User: The target is the ribonuclease P protein component from Cytophagales: MKFGFPVTERLKSKKIIQSLFPKGKDAFVYPIKVKYILHPTPSNTPPQVLFTVPKRTFKRAVDRNAIKRLLKEAYRLNKHLLHDEAGSYKIAYIAFVYIAKEKLPFDTIERKTISVFERLKG
The starting binder is a nanobody: EVKLVESGGGLVQPGGSLRLSCAASGFTFSDYDMGWYRQTPGKQRDLVADILWNGKTIYGDSVKGRFTISRDNTKNTVYLQMNSLKPEDTAVYYCAADSFKPEPFVYWGQGTQVTVSS
How does it sit?

Advisor: The structures and binding effects described here are all computed, not measured. Numbering runs sequentially along each chain, without an antibody scheme.

The nanobody's CDR1, CDR2 and framework meet a charged target helix, where binder D33, D50, K56 and D61 form salt bridges with target R119, K112, E118 and R111, respectively. CDR3 covers a more hydrophobic patch around target F28, V29, Y30 and I99. This design is the first parent sequence.

User: What does W53->F + K101->S do?

Advisor: Binder W53 rests against target E118 and R119, and binder K101 shares a backbone hydrogen bond with target F28. Computed binding goes down sharply, with no reliable placement of the binder. Both side chains shrink, but their effects cannot be separated here.

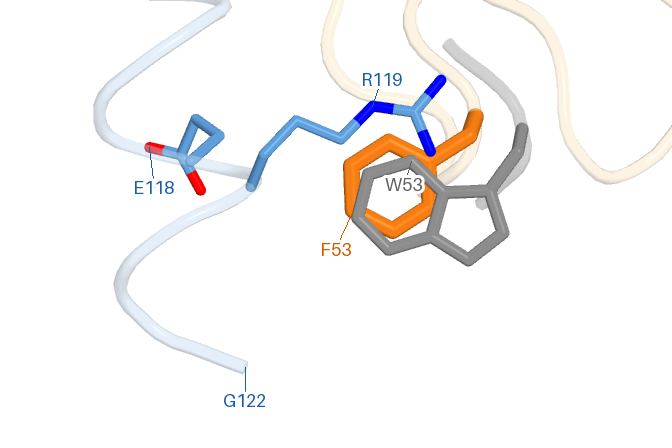
W53->F near target E118, R119 and G122, with the old side chain gray, the new one orange and target residues blue. In every panel, a dashed line is a polar contact in that particular model; the description keeps to bonds found in a majority of the models.

User: And P104->L + V106->I?

Advisor: Binder P104 touches target F28 and I99, and binder V106 touches target F28 and Y30. The predicted effect is strongly negative, and the pose is uncertain. Proline restricts the backbone, so replacing it may loosen CDR3.

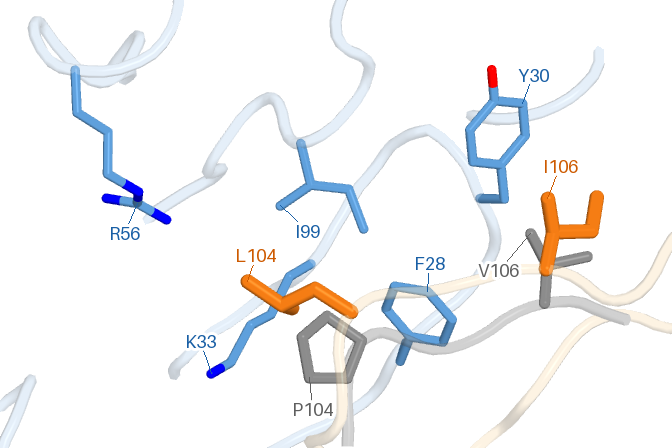
P104->L + V106->I beside target F28, Y30 and I99.

User: What about D50->G + S99->T?

Advisor: Binder D50 pairs with target K112, while binder S99 only grazes target R119. The variant is predicted to destabilize the complex greatly. No dependable pose emerges, though a lost salt bridge and glycine's flexibility are plausible causes.

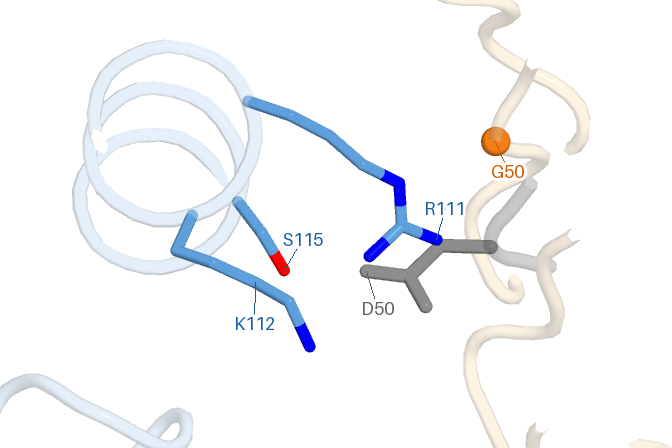
D50->G near target R111, K112 and S115.

User: How does K56->Y + V106->M fare?

Advisor: Binder K56 forms a salt bridge with target E118, and binder V106 lies against target F28 and Y30. Computed binding goes down steeply, leaving no trustworthy contacts to inspect. Tyrosine cannot supply lysine's charge, which may contribute.

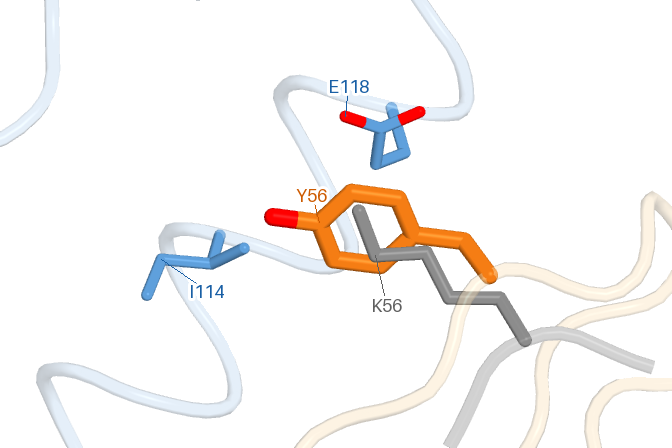
K56->Y beside target I114 and E118.

User: And D50->L + W53->D?

Advisor: Binder D50 pairs with target K112, and binder W53 covers target E118 and R119. The predicted effect is large and negative, with the binding mode unresolved. Leucine cannot keep the salt bridge, and aspartate might repel target E118.

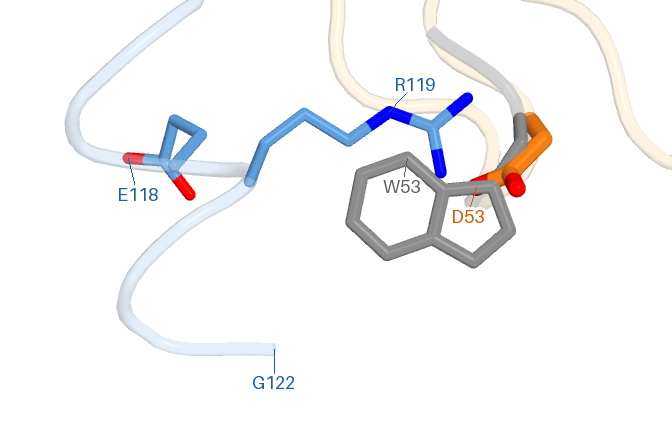
W53->D near target E118 and R119, with the variant overlaid on the earlier pose.

User: What happens with I58->H + Y59->W?

Advisor: Binder I58 contacts target R111 and S115, and the backbone of binder Y59 hydrogen-bonds to that arginine. Computed binding goes down. Binder H58 touches target I114 instead and binder W59 keeps the backbone bond, while binder D61 loses its bond and packing with target D107. Histidine may be too polar to lie along the arginine's hydrocarbon stem, though the tryptophan could also be responsible.

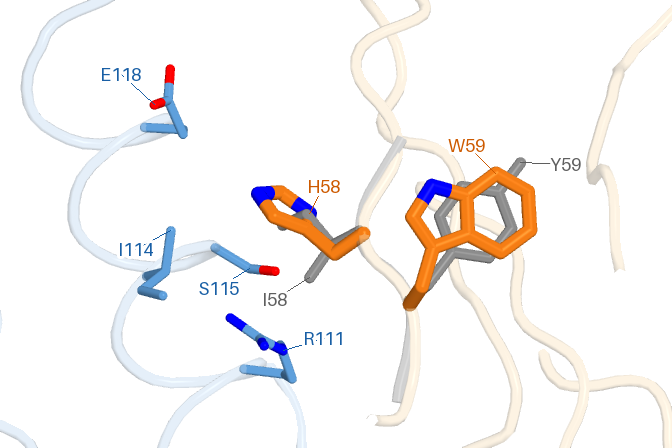
I58->H + Y59->W near target R111, I114 and S115.

User: What about D31->Y + D98->V?

Advisor: Binder D31 bonds through its backbone to target R119. Binder D98 touches target V29 and hydrogen-bonds to the backbone of target Y30. Computed binding is about unchanged, so the parent sequence stays. Binder Y31 makes no lasting contact, but binder V98 meets target F28 and Y30, and binder R45 gains a salt bridge to target E102. Gains and losses may cancel.

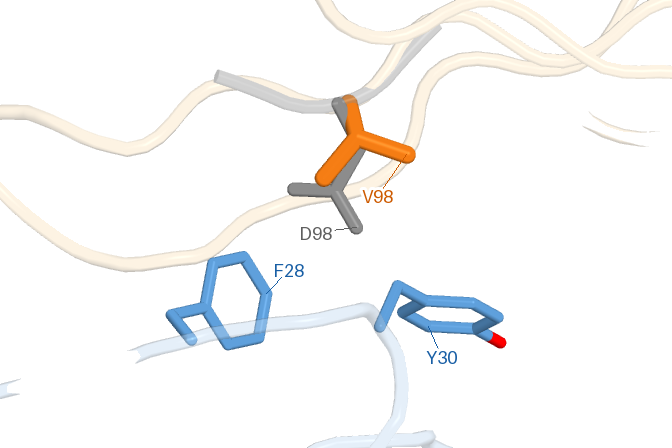
D98->V beside target F28 and Y30, with the old binder overlaid on the new pose.

User: And W53->F + I58->L?

Advisor: Binder W53 lies against target E118 and R119, and binder I58 against target R111 and S115. Computed binding goes up substantially, and this variant becomes the parent sequence.

Binder F53 keeps both of tryptophan's partners, while binder L58 touches target R111 and I114. The backbones of binder L47 and V48 gain hydrogen bonds to target R111, and binder N54 gains one to target E118, although binder Q44 loses its bond to target K103. Leucine's shape may suit the hydrophobic target I114, and the smaller ring may let CDR2 settle against the helix. Neither edit is isolated, but the earlier drop with W53->F now points toward K101->S.

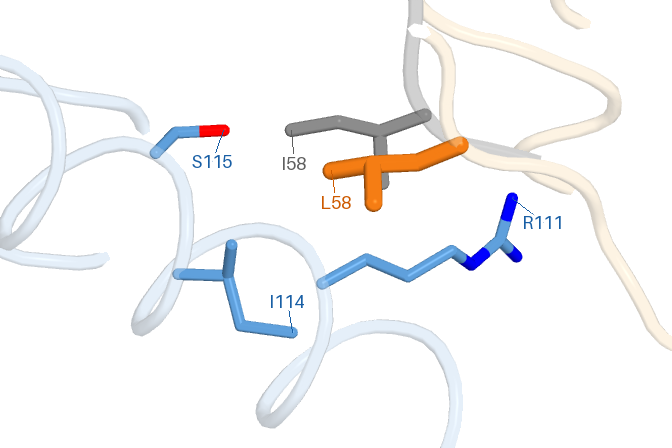
I58->L near target R111, I114 and S115.

User: What does D31->E + V106->I do?

Advisor: In this parent sequence, binder D31 bonds through its backbone to target R119, and binder V106 touches target Y30. The pair is predicted to stabilize the complex and is carried forward.

Both new residues keep those contacts. Binder D98 gains a salt bridge to target K112, and binder P102 and F105 reach target F28 and Y30, respectively, while binder F100 loses some packing. A small rearrangement of CDR3 may explain the gain, but neither edit can take the credit alone.

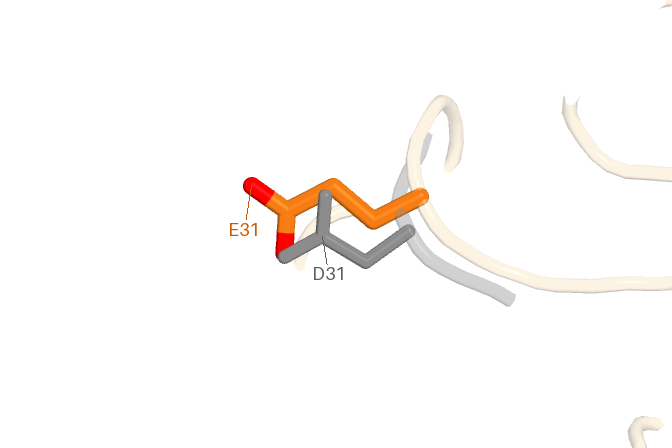
D31->E, with no target residue close enough to draw.

User: How about D98->Q + P104->L?

Advisor: Binder D98 now pairs with target K112, and binder P104 has no persistent contact. The predicted effect is negative. Binder Q98 touches target V29 and Y30 without the salt bridge. Binder L104 reaches target F28 and I99, which lose contact with binder P102 and F105, respectively, so leucine may be displacing its own neighbors.

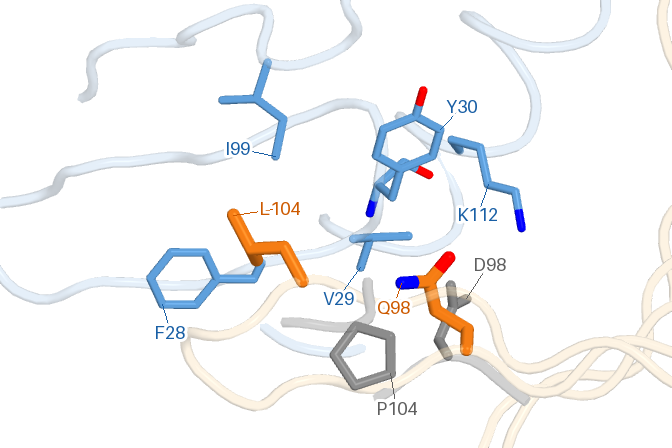
D98->Q + P104->L among target F28, V29, Y30, I99 and K112.

User: And S99->K + P104->L?

Advisor: Neither old residue holds a consistent target contact. Computed binding goes down markedly. Both new side chains only brush the target, and binder F105 loses target Y30 and I99. A changed loop shape is a likely explanation.

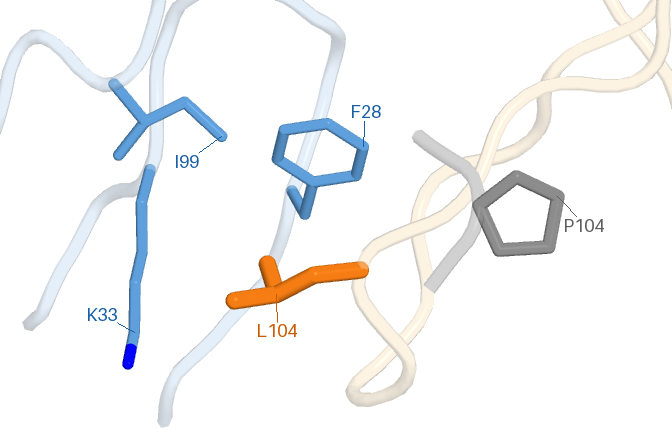
P104->L near target F28, K33 and I99, with the old binder overlaid on the new pose.

User: What about K101->S + P104->L?

Advisor: Binder K101 just grazes target F28, and binder P104 has no regular partner. The variant is predicted to destabilize the complex severely. Binder S101 still grazes target F28 and binder L104 rests against it, so the contacts do not explain the drop.

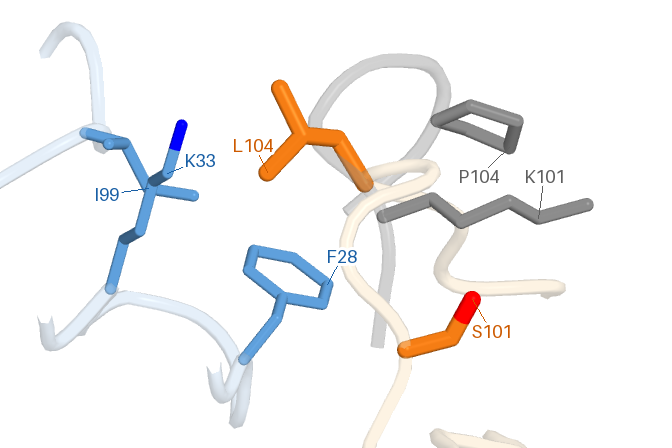
K101->S + P104->L near target F28, K33 and I99, with the old binder overlaid on the new pose.

User: How does L58->D + F105->W fare?

Advisor: Binder L58 contacts target R111 and I114, and binder F105 nestles among target F28, Y30 and I99. The predicted effect is strongly negative, and the binder cannot be placed with confidence. A charge beside target I114 may be costly, or tryptophan may be too bulky for the aromatic patch.

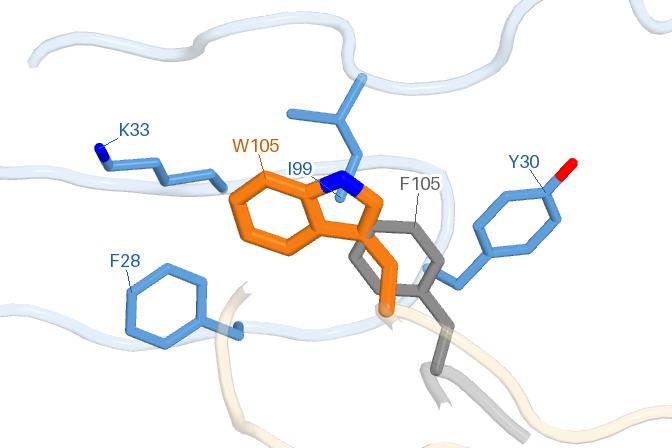
F105->W beside target F28, Y30 and I99.

User: And T57->A + D98->Q?

Advisor: Binder T57 makes no lasting contact, and binder D98 has its salt bridge to target K112. Computed binding stays roughly level, and the edits are not kept. Binder A57 remains uninvolved, while binder Q98 hydrogen-bonds to target K112 and touches target V29 and Y30, perhaps compensating for the lost charge. This suggests P104->L is the costlier half of D98->Q + P104->L.

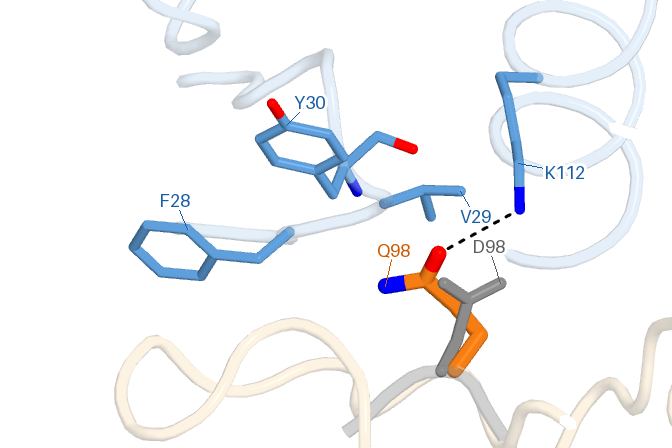
D98->Q near target F28, V29, Y30 and K112.

User: What happens with T57->A + K101->S?

Advisor: Binder T57 has no regular partner, and binder K101 only brushes target F28. Computed binding goes down sharply. Binder S101 forms a backbone hydrogen bond with target F28, but binder P102 loses that residue and binder F105 loses target Y30 and I99. Since T57->A is tolerated alongside D98->Q, K101->S is the likelier cause, possibly by reshaping CDR3.

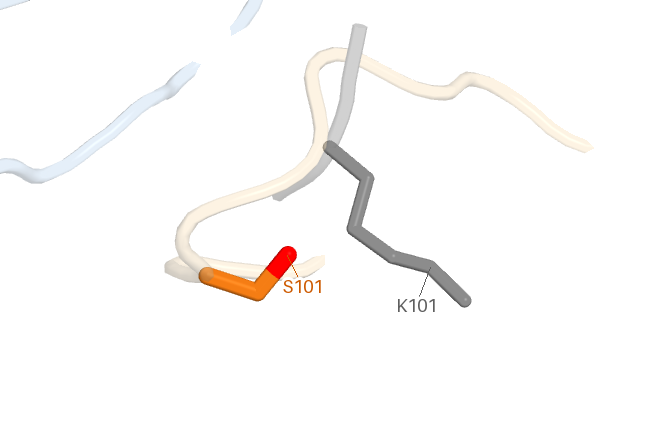
K101->S, with the old binder overlaid on the new pose and no target residue near enough to draw.

User: What about D33->W + P102->I?

Advisor: Binder D33 forms a salt bridge with target R119, and binder P102 leans on target F28. The predicted effect is large and negative, with no credible pose. Trading a charge partner for a bulky ring could be responsible, as could losing proline's rigidity.

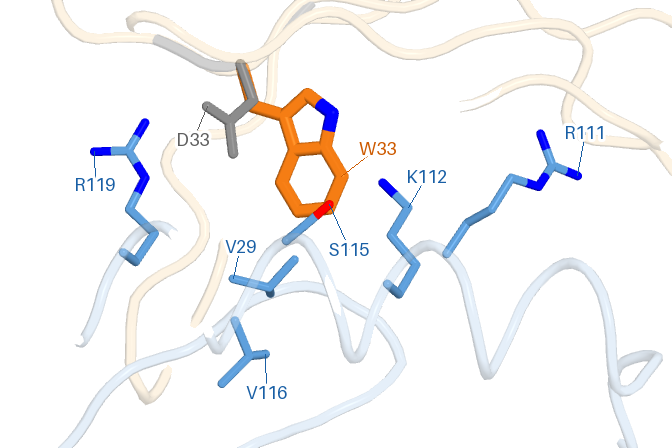
D33->W near target K112, S115, V116 and R119, with the variant overlaid on the earlier pose.

User: Which design comes out best, and what does this target want?

Advisor: The best carries D31->E + W53->F + I58->L + V106->I, with computed binding far above the start and a confidently predicted interface. Its sequence is: EVKLVESGGGLVQPGGSLRLSCAASGFTFSEYDMGWYRQTPGKQRDLVADILFNGKTLYGDSVKGRFTISRDNTKNTVYLQMNSLKPEDTAVYYCAADSFKPEPFIYWGQGTQVTVSS

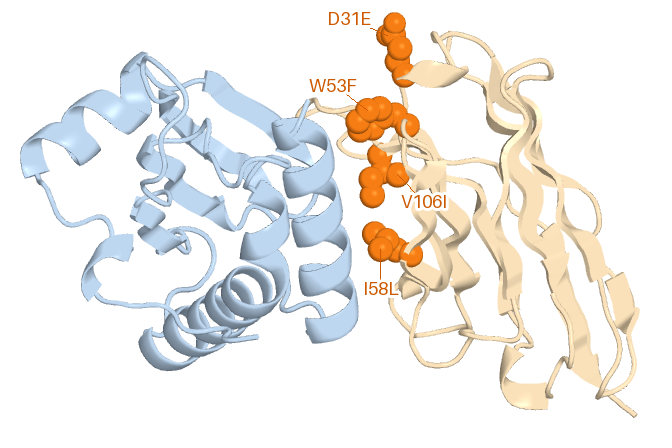
The whole final complex, with the target pale blue, the binder pale orange and side chains that differ from the start as orange spheres.

Along the target helix, the predictions favor complementary charges beside moderately sized hydrophobic groups. Binder D33 and K56 pair with target R119 and E118, phenylalanine at binder 53 covers those same residues, and leucine at binder 58 meets target R111 and I114. The framework contributes too, with binder Y37 bonding to target K112 and the backbones of binder L47 and V48 to target R111. Aspartate at binder 98 suits target K112, and glutamine appears tolerated.

On the hydrophobic patch, they favor a CDR3 that places binder F100 on target V29, binder P102 on target F28, and binder F105 and I106 on target Y30. They also favor keeping binder K101 and P104 despite their scant contact, since computed binding falls in every variant with K101->S or P104->L.

They disfavor variants that remove the charge at binder 33, 50 or 56, put a polar residue at binder 58, or enlarge binder F105. Because the edits all come in pairs, these preferences for single positions remain inferences.